The target is nucleoside 2-deoxyribosyltransferase.

Target sequence: MTRLRIYTASKLHHAELWRQLRQDWPEFDWVSRWPTEHCGNIPDSDTFARWFWMQDIEDVSRCDVCVVFAVGDDHLRGALIEVGAAIALHKTVIVLGQHEDYGTWQWHSSVRRVRDLDELRTTLNLLAKHGVRGFAA

Starting nanobody, numbered sequentially along the chain: EVQLVESGGGVVQPGGSLRLSCVASRITKPLQIMAWYRQTPGNQRDWLATIYLKGGASYADSVKGRFTVSRDNAKNTVYLQMNSLRPEDTALYYCRDELKGYWGQGTLVTVSS

All structures here are computed rather than measured, so read every effect on binding as a prediction.

Q: The starting nanobody is the reference. What does Q32I in its CDR1 do?

A: It gives a far poorer predicted binder. The binder's Q32 rests against target L117 and hydrogen-bonds to its backbone, whereas the variant has no reliable modelled placement. Isoleucine cannot make that side-chain bond and branches close to the backbone, either of which may explain the loss.

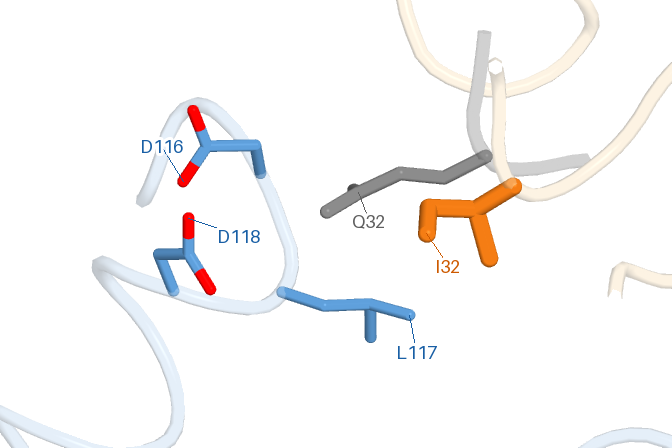
Q32I is shown beside target D116, L117 and D118, with the old side chain gray, the new one orange and target residues blue. The close-ups each come from a single predicted structure, whose polar contacts are dashed; the text follows the consensus of the predictions, so the two can differ.

Q: How does Q32M/L99S, spanning CDR1 and CDR3, compare with the reference?

A: The pair makes a far poorer predicted binder, again with an uncertain position on the target. Methionine lacks the amide of binder Q32. Serine removes most of binder L99, which lies against target F69, L96 and D116. This trial cannot divide the loss between the substitutions.

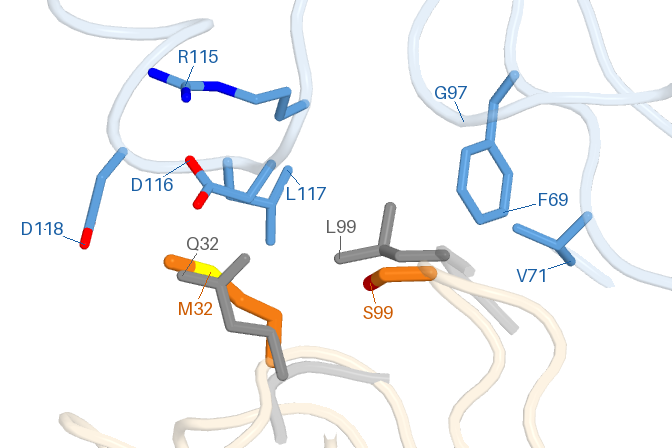
Q32M/L99S is shown with target F69, V71 and R115 to D118.

Q: What happens with L99S alone?

A: This is a poorer predicted binder. Serine still touches target D116, but loses the contacts with F69 and L96 and the backbone hydrogen bond to target Q98. A small polar side chain probably leaves this hydrophobic patch poorly covered. The drop is smaller than with Q32M/L99S, suggesting that Q32M also contributes there.

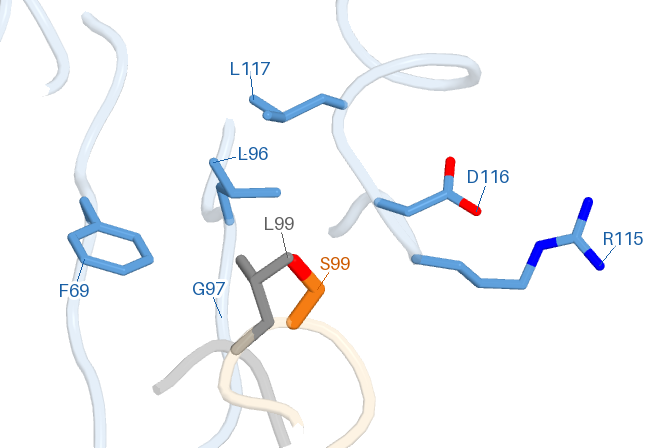
L99S is shown with target F69, L96, D116 and L117.

Q: What comes of S58R/K100R, in CDR2 and CDR3?

A: The result is a better predicted binder and becomes the reference. Binder S58 hydrogen-bonds to the backbone of target H13, while R58 lies against H13, hydrogen-bonds to it and forms a salt bridge with target D73. Binder K100 only grazes target Q98 and R115, while R100 contacts target D116 and forms a salt bridge with it.

The nanobody also shifts: its framework W47 moves from target H13 to G72 and D73, and its R96 loses a salt bridge to D73. Arginine's long, positively charged side chain plausibly suits both acidic sites, but neither substitution can be credited alone.

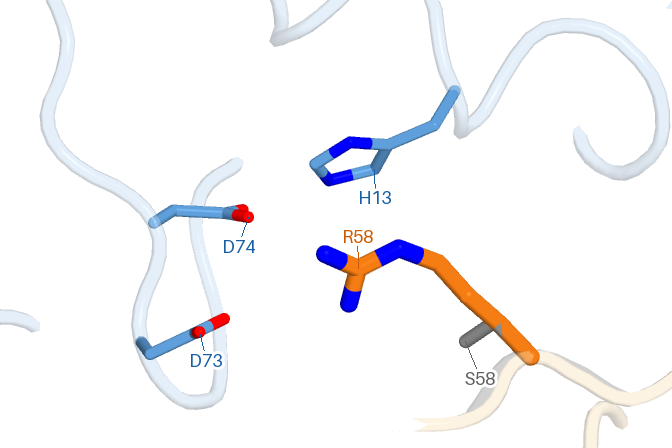
S58R is shown with target H13, D73 and D74, the old binder laid onto the new pose.

Q: How does P30K in CDR1 fare?

A: It yields a better predicted binder and is carried forward. Neither proline nor lysine keeps a steady contact with the target. Elsewhere, binder I33 gains contact with target L17, and the backbone of binder G55 hydrogen-bonds to target Q20. Removing proline's constraint may let the loop settle differently, but no direct contact explains the gain.

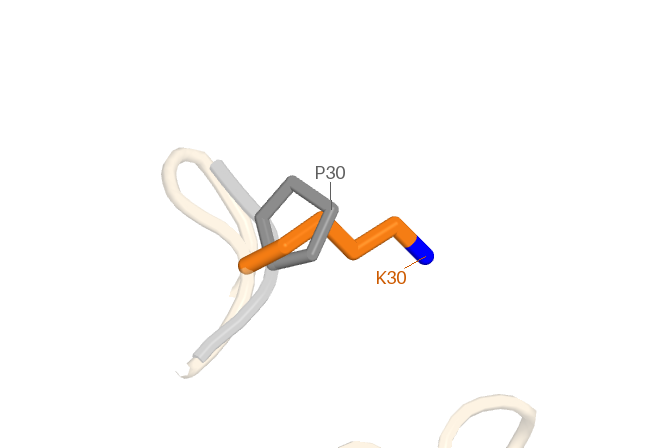
P30K is shown with no target residue close enough to be drawn.

Q: What is the effect of Q32Y/Y52N, in CDR1 and CDR2?

A: The nanobody becomes a far poorer predicted binder. Its Y32 spreads across target L17, Q20, L21, D24 and L117 and hydrogen-bonds to D24, but gives up the bonds from Q32 to the L117 backbone and D118. Binder Y52 covers target H14 and L17 and hydrogen-bonds to H14, whereas N52 touches only E16.

The pose shifts, and binder K54 loses its salt bridge to target D24. Binder K29 and K30 gain salt bridges to target D118 and D24, but these apparently do not compensate. The separate effects of the substitutions are unresolved here.

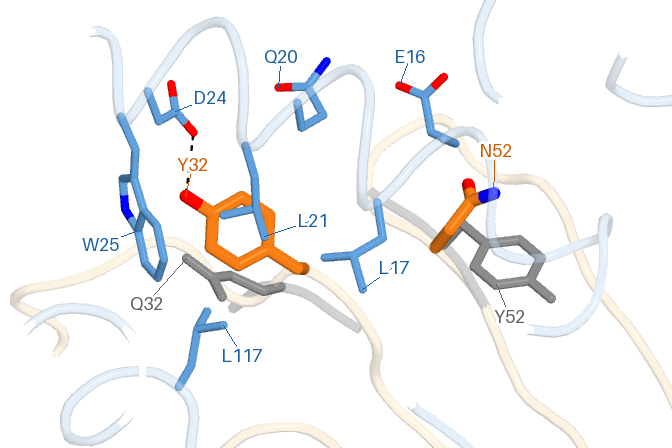
Q32Y/Y52N is shown with target E16, L17, Q20, L21, D24 and L117, the old binder laid onto the new pose.

Q: Where does L99H in CDR3 leave the design?

A: It leaves a far poorer predicted binder. Histidine touches the same target residues as leucine, namely F69, L96, D116 and L117, so the contacts alone do not explain the drop. Burying a polar ring against a mostly hydrophobic surface may be costly, which would fit the earlier result with serine.

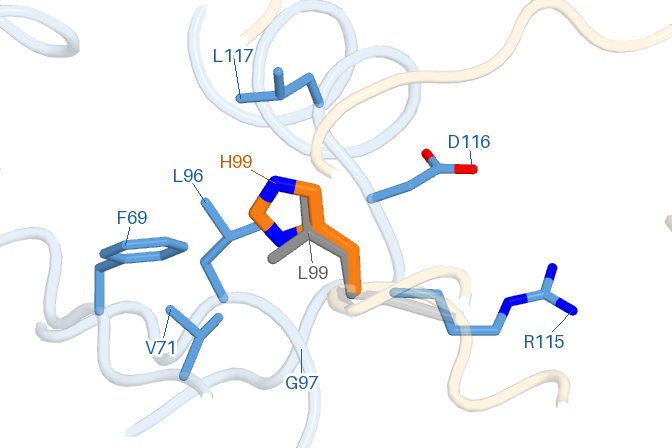
L99H is shown with target F69, L96, D116 and L117.

Q: What does I33H/L99F, in CDR1 and CDR3, produce?

A: A far poorer predicted binder results, with no dependable pose. In the reference, binder I33 meets target L17 and F69, and binder L99 also leans on F69. Placing rings on both sides of that phenylalanine may crowd it, and histidine adds polarity. Either substitution or both could be responsible.

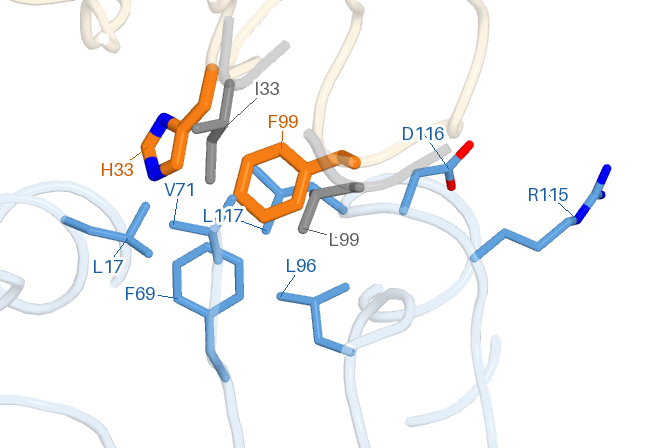
I33H/L99F is shown with target L17, F69, L96, D116 and L117.

Q: How does the design respond to L53Y in CDR2?

A: It is a better predicted binder, and the variant becomes the reference. Binder L53 reaches only target L117. Tyrosine keeps that contact, extends over target L17, Q20 and L21, and hydrogen-bonds to D24 and the backbone of Q20. Binder K54 also comes against Q20. A ring with a polar tip seems well matched to this helical surface, where leucines sit beside an aspartate.

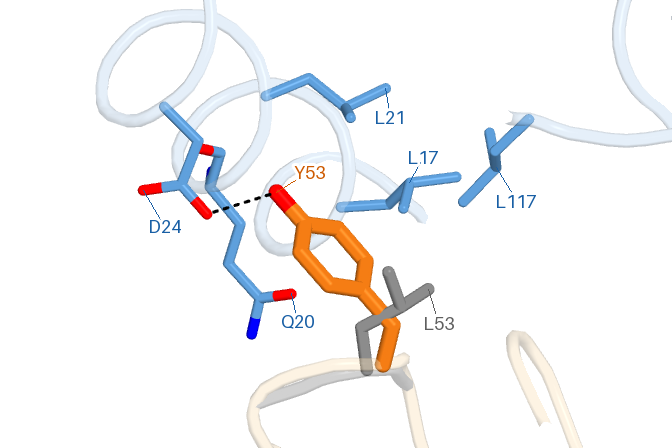
L53Y is shown with target L17, Q20, L21, D24 and L117.

Q: What does Y52N do on its own?

A: It makes a far poorer predicted binder. Binder Y52 covers target H14, E16 and L17 and hydrogen-bonds to H14, while asparagine touches only Q20. The nanobody shifts, its Y53 and G55 lose hydrogen bonds to target Q20, and its R58 approaches the like-charged target R19. The tyrosine probably helps position CDR2, and its removal could account for much of the loss with Q32Y/Y52N.

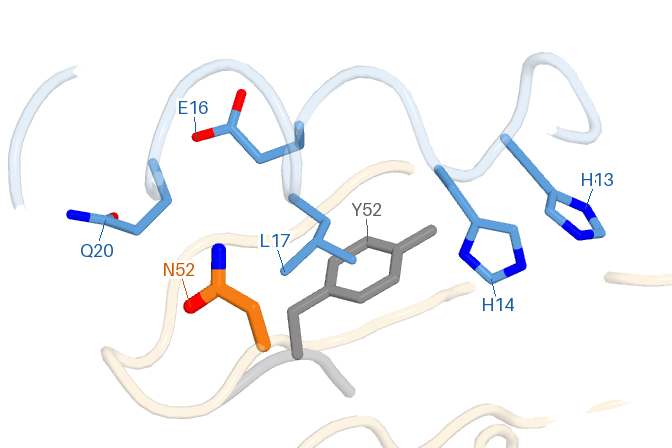
Y52N is shown with target H13, H14, E16, L17 and Q20.

Q: What follows from Y53F?

A: The variant is a far poorer predicted binder. Phenylalanine stays against target L17, L21 and L117, but loses contact with Q20 and the hydrogen bonds to D24 and the Q20 backbone. Since only a hydroxyl is removed, tyrosine's advantage probably depends on that group. A bare ring may also cover polar target atoms without offering them a partner.

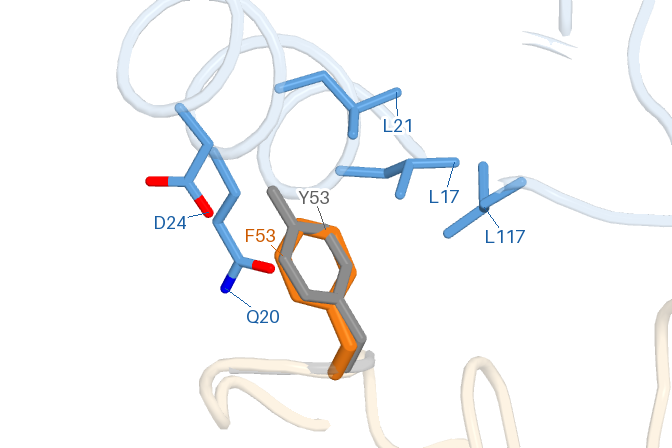
Y53F is shown with target L17, Q20, L21, D24 and L117.

Q: How does I33F in CDR1 measure up?

A: It is a poorer predicted binder than the reference. Phenylalanine keeps isoleucine's contacts with target L17 and F69 and adds L117. Binder R58 also makes salt bridges to target D73 and D74, which the current reference lacks. However, binder Y52 leaves target E16, and binder Y53 and G55 lose their hydrogen bonds to target Q20. The bulkier side chain may disturb the fit of neighboring CDR2.

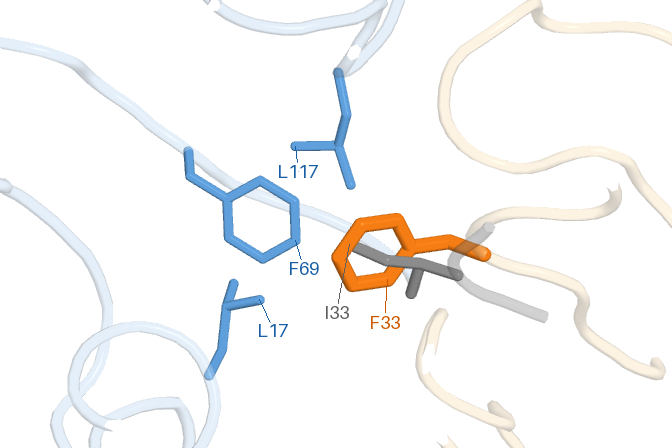
I33F is shown with target L17, F69 and L117.

Q: What changes with Y52H?

A: Histidine here gives a poorer predicted binder. It preserves the contacts with target H14 and L17 and the hydrogen bond to H14, but loses E16. Binder G55 loses its bond to target Q20, while binder R58 gains salt bridges to target D73 and D74. The drop is smaller than with asparagine, suggesting that a smaller polar ring can do part of tyrosine's job.

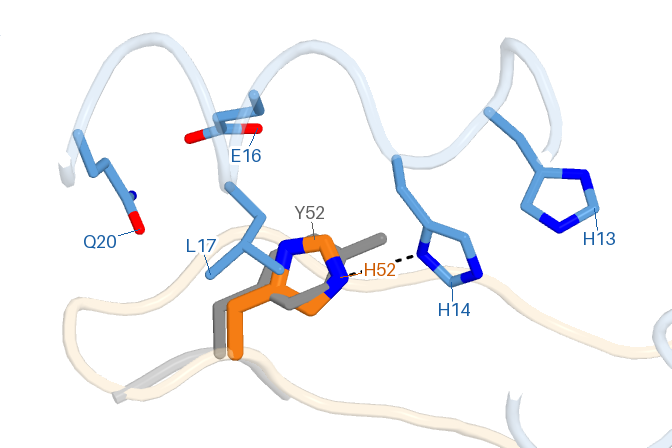
Y52H is shown with target H13, H14, E16, L17 and Q20.

Q: And what of Y53R?

A: This variant is a poorer predicted binder. Arginine forms a salt bridge with target D24, but gives up tyrosine's packing against target L17, Q20, L21 and L117 and its bond to the Q20 backbone. Pairing charges with D24 apparently cannot replace the combination of ring and hydroxyl.

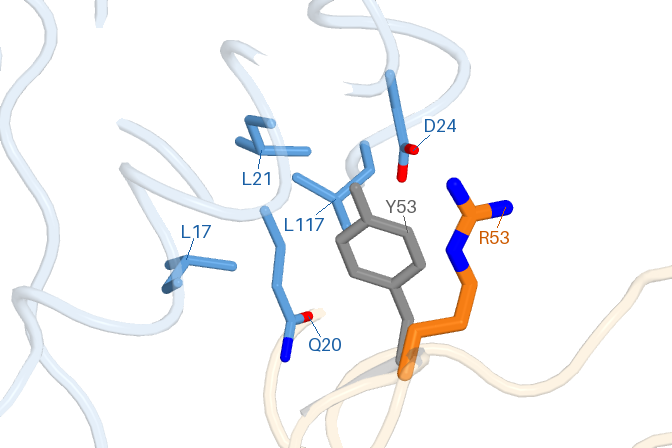
Y53R is shown with target L17, Q20, L21, D24 and L117.

Q: How does R58K/L99F, in CDR2 and CDR3, turn out?

A: Together the substitutions give a far poorer predicted binder. Binder K58 still touches target H13 but lacks arginine's hydrogen bond to it. Binder F99 keeps target F69, L96 and L117 but loses D116, and binder Y53 loses its bond to the backbone of target Q20. L99F appears in both this pair and I33H/L99F, which casts suspicion on it, but no trial isolates it.

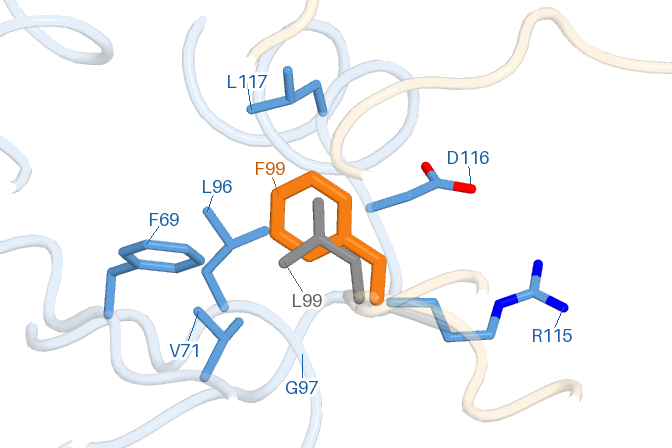
L99F is shown with target F69, L96, D116 and L117.

Q: What is the outcome of Y53Q?

A: Glutamine makes for a poorer predicted binder. It only brushes target Q20 and L117, losing tyrosine's broad contact and hydrogen bonds, and binder K54 no longer rests on Q20. Polarity alone seems insufficient. Still, glutamine and arginine cost less than phenylalanine, so hydrophobic coverage alone does not explain this position either.

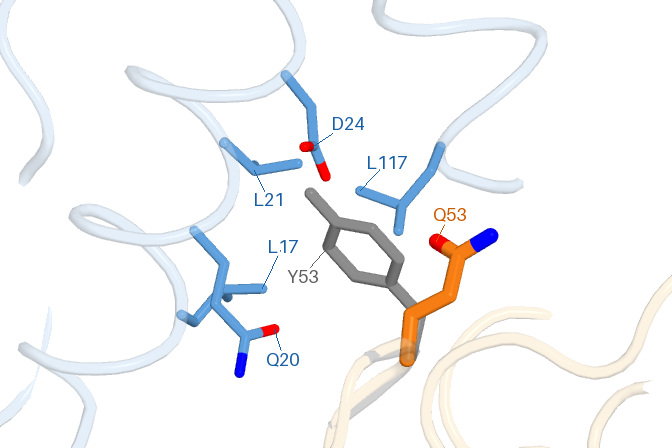
Y53Q is shown with target L17, Q20, L21, D24 and L117.

Q: What does R100G in CDR3 do?

A: The outcome is a far poorer predicted binder. The contact and salt bridge between binder R100 and target D116 disappear, and glycine makes only glancing contact with target Q98 and R115. This suggests that the arginine supports the interface, although glycine may also loosen the loop beside binder L99.

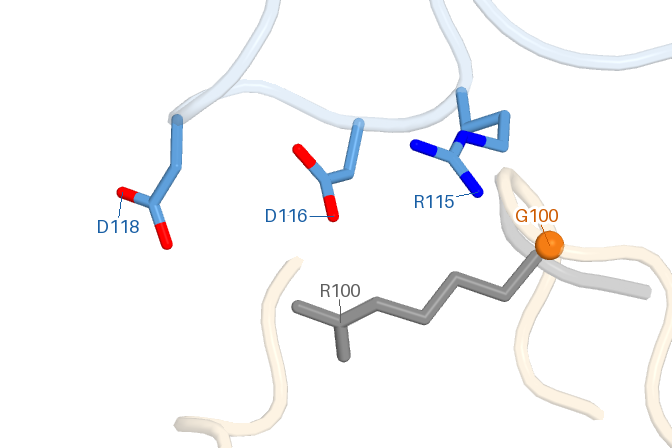
R100G is shown with target R115, D116 and D118.

The best design overall carries P30K/L53Y/S58R/K100R. It is a far better predicted binder than the start, and its interface is modelled with confidence.

Final sequence: EVQLVESGGGVVQPGGSLRLSCVASRITKKLQIMAWYRQTPGNQRDWLATIYYKGGARYADSVKGRFTVSRDNAKNTVYLQMNSLRPEDTALYYCRDELRGYWGQGTLVTVSS

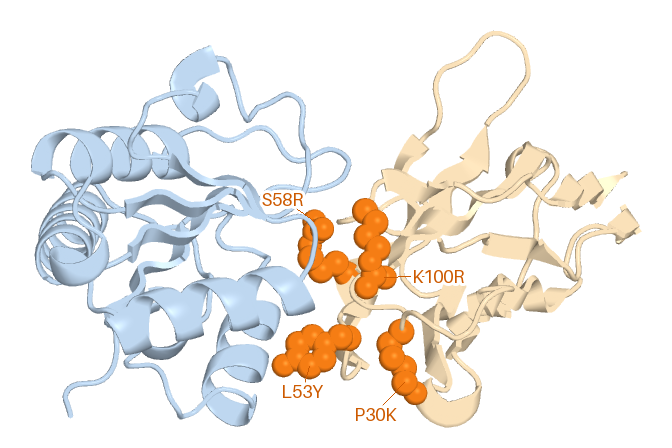
The final complex is shown with the target pale blue, the binder pale orange and the side chains that differ from the start as orange spheres.

For this target, the predictions favor aliphatic side chains at the hydrophobic center: binder I33 against target L17 and F69, and binder L99 against target F69, L96 and L117. They favor tyrosine at binder positions 52 and 53, where each combines packing with hydrogen bonding, Y52 to target H14 and Y53 to target Q20 and D24.

Around that center, the favored design keeps Q32 bonded to the backbone of target L117 and to D118, R100 paired with target D116, and R58 against target H13, although the role of R58 is never tested alone. Its K54 pairs with target D24 but is never varied. Lysine is preferred to proline at binder position 30, seemingly for an indirect reason.

The predictions argue against polar residues at binder position 99, extra bulk at 33, isoleucine at 32, smaller residues at 52, loss of the hydroxyl or ring at 53, and glycine at 100. They also give no support to adding salt bridges at the expense of the close fit of CDR2 against the target helix.